# Mutations in a minibinder against a Bacillaceae cytosolic protein

The target is a cytosolic protein from Bacillaceae.

Target sequence: MGIKDFFSNRSETSERHPNDALKTHYFKATKEQAFTEAKAVLQKHYQGEVVTNSPERGEFVYQVKSPKKALIVVTVVSVRAYKTAVDFSVSTETPLPVDFGYSKKIIGTVYSDIQNKLTLIGTGISEQF

Starting binder sequence: QSAWETYSEQLMEIMESLDKKLPLPLSVKINVALIRKKVAASGLSDDEKMKIFTELYAEVFARGMDKLARALQ

Folding the sequences together gives this model.
């Protein structure tokens, strides 16, 4: 138990996340393919705009305006040829300290749709062996 | 300025200094700034604010360093 309950209106993926759905997902794709697909999926599901775009660094920020305002930071890292990690950091713009699972749902929805186009090859650091 | 404000400003300056030498992942910079803003607005005591910010700051940085380490492989 940590003080992170204070900020339950945000979710972030990581290699060792205790929730499997929020572990970093790895795709059989180039960095460019994963970057493009993540952006396309966000634009498909959530009305908003790309407010920062750095394809050379594999980073972009998407500002969701509907159905609820949220700021999404996407990070794409090529680990080797055709093995690319995609990470999300989602912060809901709400006066409440909770978002009733909205930030987590965004991550799940986006990963699920990316998997429709790109092959998922693993989640988290343990599935890299 | 309060103890909380002085402390959080020092941590922001450390992050900014490191960002000039690297740079840091965008998620680190954005998340630390958002966390600082939320902690400042919380109504918690200064001691509670400093404790919470320290833990969240360290956690965001640790995840950011993992991302940098993967990018170097």

All structures and effects on binding described here are computed predictions, not measurements.

## L44F, E55R and L56I

The mutant carrying L44F, E55R and L56I ranks lower than the starting design, which remains the parent. Loop position 44 still touches target Phe6, and position 55 in helix 3 still touches target Ile3. Ile56 keeps target Phe7 but trades Lys4 for Ile3, while binder Glu59 loses its salt bridge to Lys4. That lost charge pair may contribute to the drop.

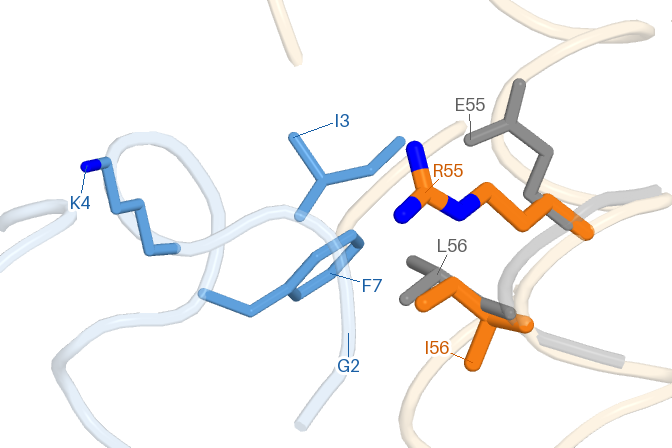
L56I and E55R near target Ile3, Lys4 and Phe7, with old side chains gray, new ones orange and target residues blue. Throughout, dashed lines are the polar contacts of just the one model drawn; the discussion ignores those that don't recur across predictions.

## L56D, E59K and R63Y

Together, L56D, E59K and R63Y in helix 3 are predicted to impair binding. Asp56 only grazes target Phe7, where leucine offered a nonpolar surface. The charge reversal at 59 removes the salt bridge to target Lys4. Tyr63 hydrogen-bonds to the backbone of target Thr13 but gives up arginine's salt bridge to Glu12, apparently too little compensation.

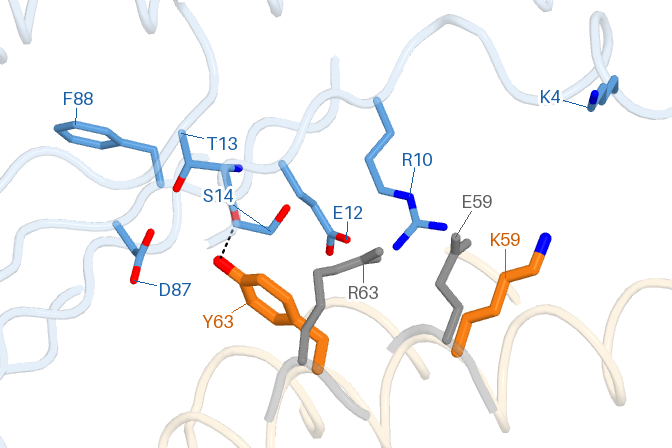
R63Y and E59K near target Lys4, Arg10, Glu12 and Thr13.

## L34Q and K38V

With L34Q and K38V in helix 2, the modelled interaction gets weaker. Leu34 has only marginal contact with target Leu71 and Ser91, and glutamine has no lasting contact. Val38 still meets target Phe7 but cannot make lysine's hydrogen bond to Asn9, plausibly the larger loss.

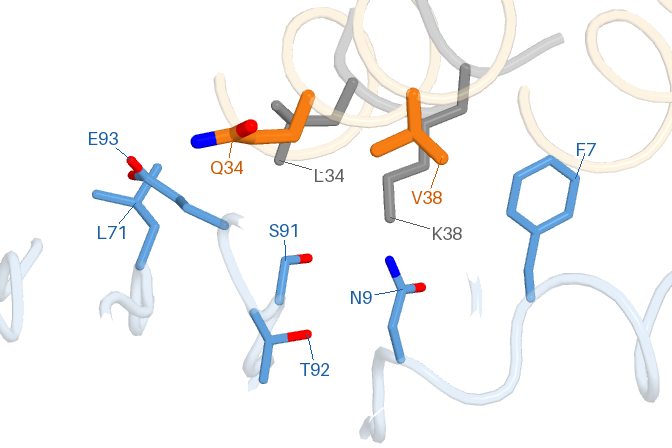
K38V and L34Q near target Phe7, Asn9, Leu71 and Ser91.

## K67Q, R70T and Q73L

K67Q, R70T and Q73L, at the binder's C-terminal end, rank below the parent. There, Lys67 forms a salt bridge with target Glu12, while Arg70 pairs with Glu15 and hydrogen-bonds to Tyr26. None of the replacements holds a contact, and the binder sits differently. This acidic part of the target appears to favor long, positive side chains.

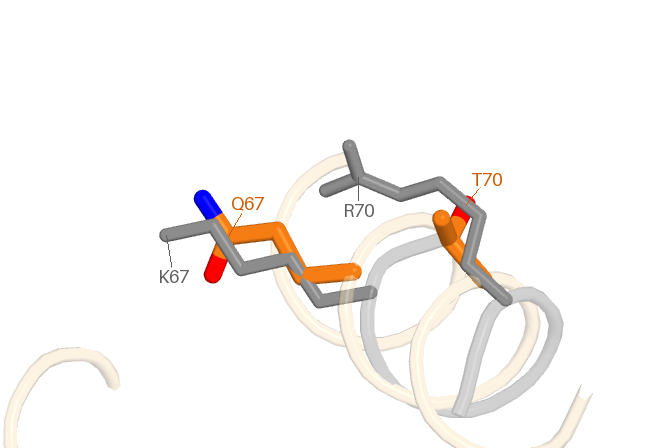
R70T and K67Q, with the old binder laid onto the new pose and no target residue close enough to draw.

## N31R, L44I and V60D

Combining N31R, L44I and V60D is predicted to impair binding severely. In the parent, Asn31 in helix 2 hydrogen-bonds to target Ser89, Leu44 rests against Phe6, and Val60 in helix 3 brushes Arg10. The mutant cannot be placed reliably, so its contacts offer no explanation, although Arg31 could be repelled by target Arg10.

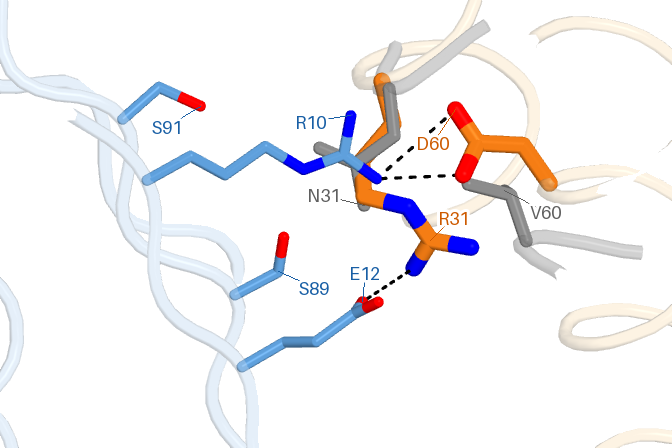
N31R and V60D near target Arg10, Glu12 and Ser89.

## P23G, I35A and I52F

The mutant with P23G, I35A and I52F ranks higher and becomes the parent. In a shifted pose, loop residue Gly23 makes a backbone hydrogen bond to target Arg57, which proline only leaned against. Ala35 in helix 2 touches target Phe6 in place of Arg10. Phe52 in helix 3 covers target Met1, Gly2 and Ile3, whereas isoleucine met Ile3 and Phe7. The ring may suit this largely nonpolar N-terminus, but no mutation is isolated.

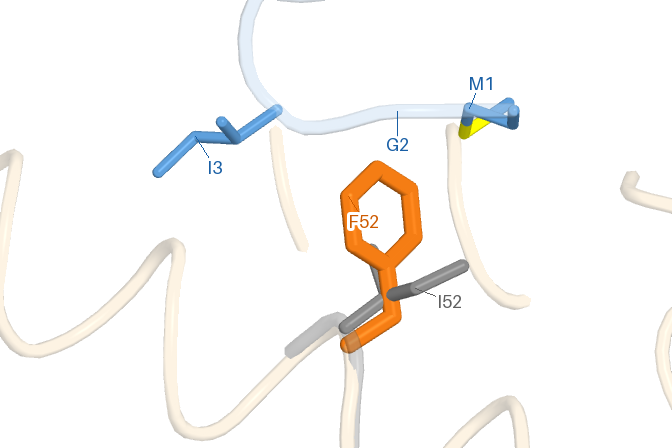
I52F beside target Met1, Gly2 and Ile3, with the old binder laid onto the new pose.

## N31F and V60Q

N31F with V60Q makes the modelled interaction much weaker. The parent's Asn31 hydrogen-bonds to target Arg10, Glu12 and Ser89, which phenylalanine's side chain cannot do, and its Val60 lies against target Phe7. No dependable arrangement emerges for the mutant, leaving the role of each mutation unclear.

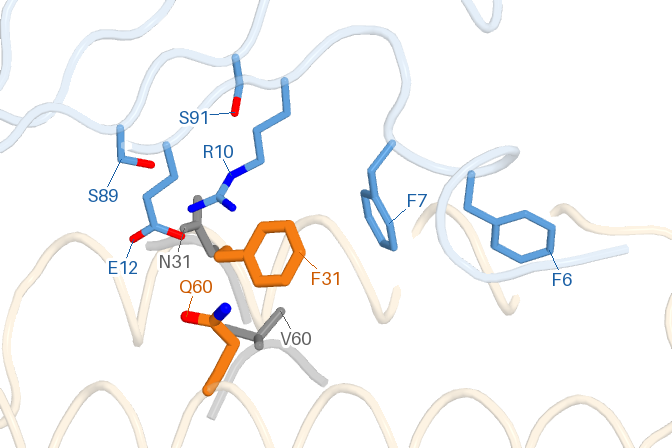
N31F and V60Q near target Phe7, Arg10, Glu12 and Ser89.

## E13Q and N31F

Pairing E13Q with N31F ranks far lower than the parent. Position 13, in helix 1, stays clear of the target with either residue, so N31F is the likelier cause. Its ring reaches only target Arg10, a seemingly poor exchange for asparagine's hydrogen bonds in this background, even though binder Arg63 gains a salt bridge to Glu12.

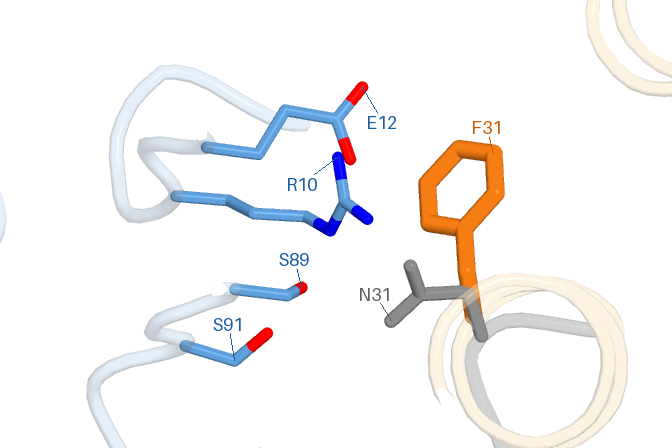
N31F near target Arg10, Glu12, Ser89 and Ser91.

## V60Q and L72Q

V60Q and L72Q are predicted to improve binding, and both are carried forward. Gln60 exchanges valine's contact with target Phe7 for a hydrogen bond to Glu12, whose carboxylate suits an amide donor. The pose shifts, bringing binder Ala35 against Phe7 and letting Lys38 bond to the backbone of target Phe6. Position 72 in helix 3 has no regular contact before or after, so Gln60 probably drives the gain.

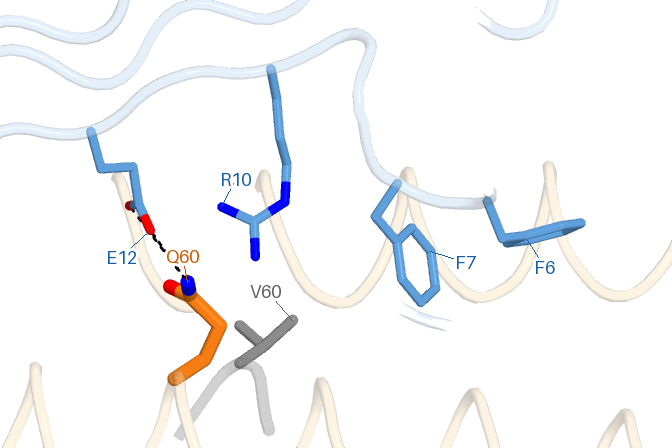
V60Q near target Phe6, Phe7, Arg10 and Glu12.

## N31F and F52I

The modelled interaction weakens sharply with N31F and the reversion F52I. Phe31 touches target Phe7 and Arg10 but forfeits the hydrogen bonds to Glu12 and Ser89. Ile52 only skims target Met1 and Phe6, where phenylalanine covered Gly2, Ile3 and Phe6. Binder Leu26 and Ile30 also leave target Val73, suggesting that helix 2 is less well seated.

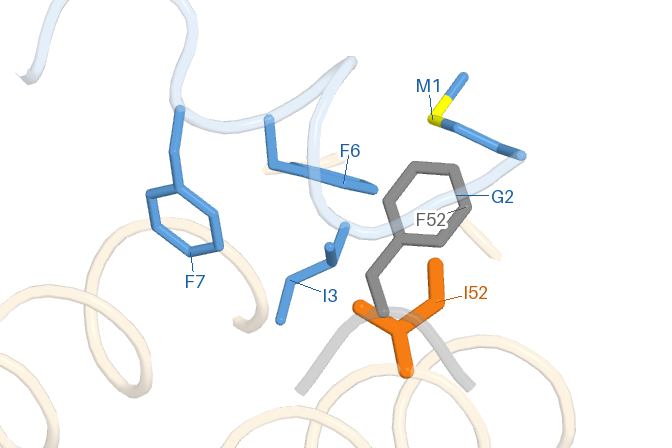
F52I near target Met1, Gly2, Ile3, Phe6 and Phe7.

## V39R, E59Q and Q60N

V39R, E59Q and Q60N together rank far below the parent, and their placement is uncertain. Val39 in helix 2 normally nestles against target Phe6 and Phe7, a likely poor site for a long, charged residue. E59Q removes the charge that now pairs with target Arg10, and the shorter Asn60 may not reach Glu12. Any of these could contribute.

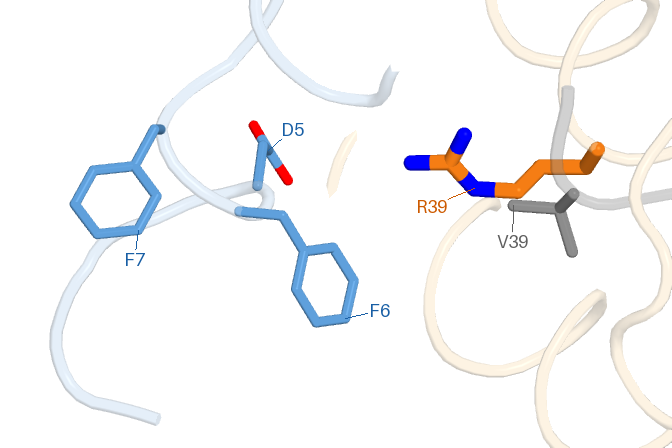
V39R near target Asp5, Phe6 and Phe7.

## L24I, S27T and R70Q

For L24I, S27T and R70Q, the prediction is strongly impaired binding. The pose shifts: loop position 24 loses its backbone hydrogen bond to target Arg57, and Thr27 in helix 2 takes up such a bond, leaving Val73. Binder Leu26 loses target Thr52 and Glu59. Gln70 hydrogen-bonds to target Glu15, Lys83 and Gly124 but lacks the salt bridge. The new contacts apparently cannot replace the original anchors.

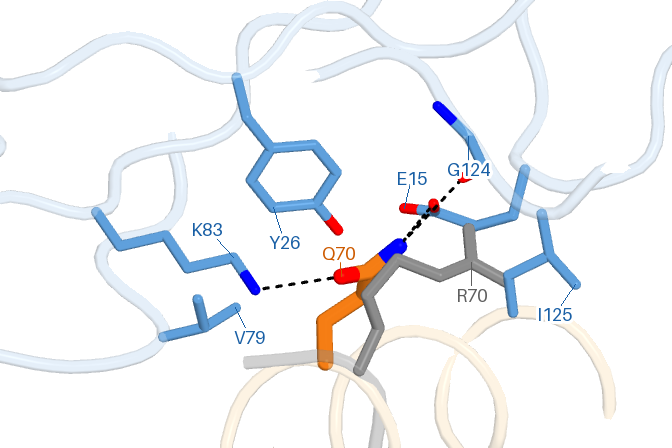
R70Q near target Glu15, Tyr26, Val79, Lys83 and Gly124, with the old binder laid onto the new pose.

## N31F, L56A and R63S

With N31F, L56A and R63S, the modelled interaction gets stronger, and this mutant becomes the parent. Phe31 gives up asparagine's hydrogen bonds but now lies across the target's strands, against Arg10, Glu12, Val73, Ser89, Val90 and Ser91. Ala56 keeps target Phe7, while Ser63 drops the salt bridge to Glu12. Binder Arg70 gains target Tyr26 and Val77.

Every earlier mutant containing Phe31 ranks far lower and retains Leu56 and Arg63. The smaller residues may therefore give the ring room to settle, though their roles are not separated.

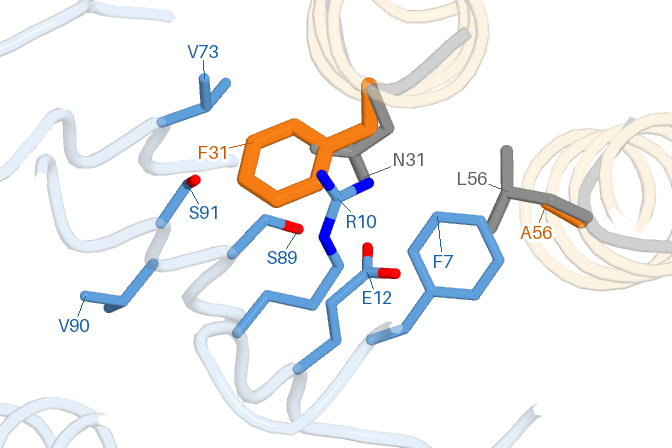
N31F and L56A near target Phe7, Arg10, Glu12, Val73 and Ser89.

## V39L and E55P

V39L and E55P yield a much lower-ranking mutant with no trustworthy placement. In the parent, Val39 meets target Phe6 and Phe7, and Glu55 meets Ile3. Proline lacks the backbone NH that a helix needs and probably distorts helix 3, so the result says little about leucine alone.

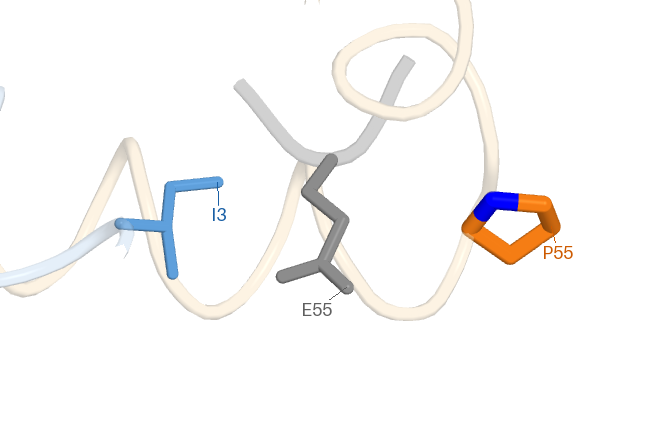
E55P beside target Ile3, with the mutant laid onto the parent's pose.

## A56V and R70E

A56V plus R70E is predicted to impair binding greatly. The parent's Arg70 forms salt bridges with target Glu15 and Asp87, hydrogen-bonds to Tyr26 and lies along Val77, Val79 and Ala85. Glutamate would probably repel those acids, and valine may fit less well than Ala56 beside target Phe7. Both ideas are tentative because the mutant's position is unresolved.

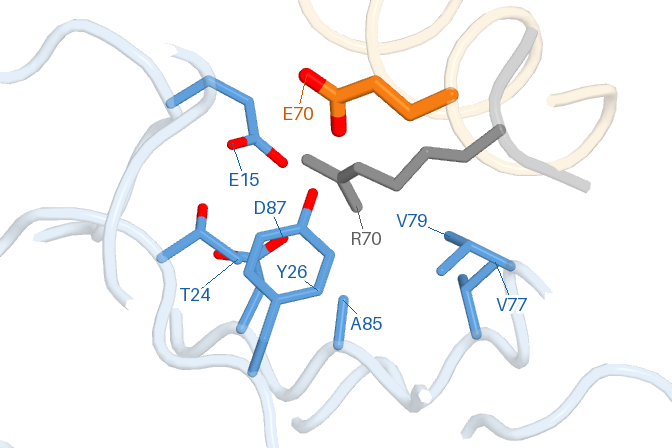
R70E near target Glu15, Tyr26, Val77, Val79 and Asp87.

## V39S and Q60M

V39S and Q60M weaken the modelled interaction considerably. Small, polar Ser39 loses target Phe6 and Phe7, and Met60 touches target Arg10 in place of hydrogen-bonding to Glu12. Nearby, binder Leu44 leaves Phe6 and Lys38 loses its bond to Asn9, suggesting a looser grip on the target's N-terminal region.

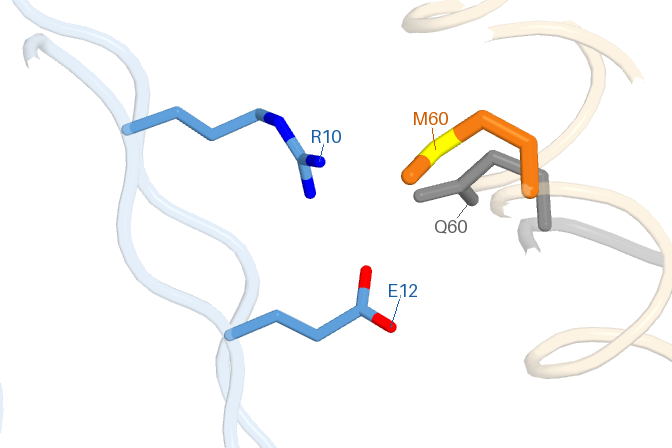
Q60M near target Arg10 and Glu12.

## F31N, L34Q and F52I

The combination of F31N, L34Q and F52I ranks lower, so the parent stays. Asn31 and Gln34 hydrogen-bond to target Ser89 and Ser91, respectively, but the ring's broad coverage of the strands is gone. Ile52 meets target Phe6 and Phe7 while giving up Gly2 and Ile3. In this background, the aromatic contacts seem worth more than the added hydrogen bonds.

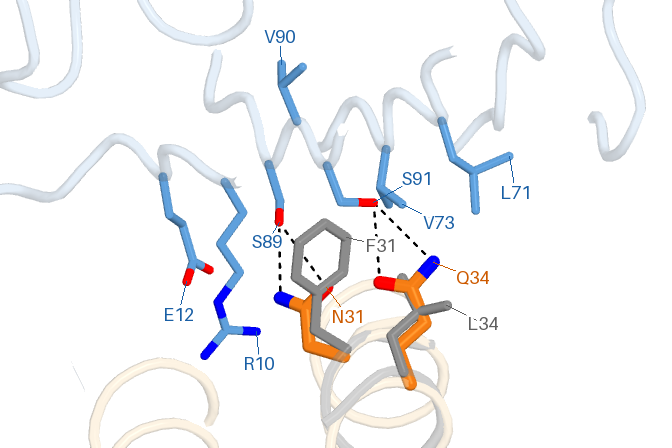
F31N and L34Q near target Arg10, Glu12, Val73, Ser89 and Ser91.

## Final design

The best design carries P23G, N31F, I35A, I52F, L56A, V60Q, R63S and L72Q. It ranks far higher than the start, and its interface is predicted with confidence.

Final binder sequence: QSAWETYSEQLMEIMESLDKKLGLPLSVKIFVALARKKVAASGLSDDEKMKFFTEAYAEQFASGMDKLARAQQ

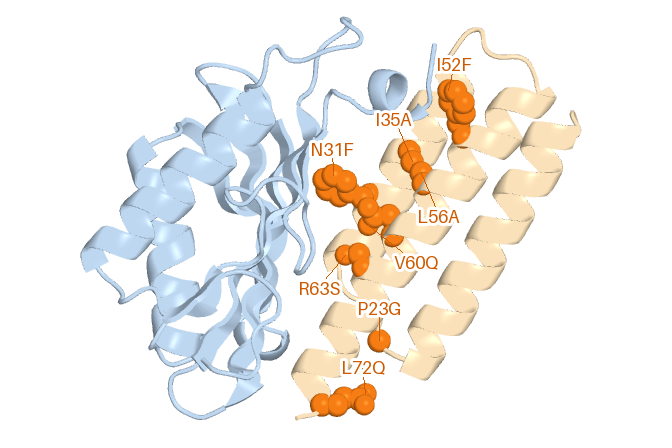
The final complex, with the target pale blue, the binder pale orange and side chains that differ from the start shown as orange spheres.

## What the predictions favor

Against the target's N-terminal Ile3, Phe6 and Phe7, the predictions favor nonpolar binder residues: small Ala35 and Ala56, compact Val39, Leu44 and aromatic Phe52. Lys38 adds hydrogen bonds at the edge of this patch.

On the target's strands, they favor binder Phe31, but only in the mutant that also has small residues at 56 and 63. Otherwise, hydrogen-bonding asparagine fares better. Binder Leu26, Ser27 and Ile30 extend this surface across target Thr52, Glu59, Val61 and Val73, while the backbone at 23 and 24 holds target Arg57.

The target's acidic residues favor donors and positive charge: binder Gln60 for Glu12, Lys67 beside Asp87, and Arg70 for Glu15 and Asp87.

The predictions argue against neutral or acidic replacements for Arg70, polar or larger residues at 39, aspartate at 56, proline in helix 3 and loop changes that disturb the hold on target Arg57. Because every mutant combines mutations, these preferences are inferences from groups of changes.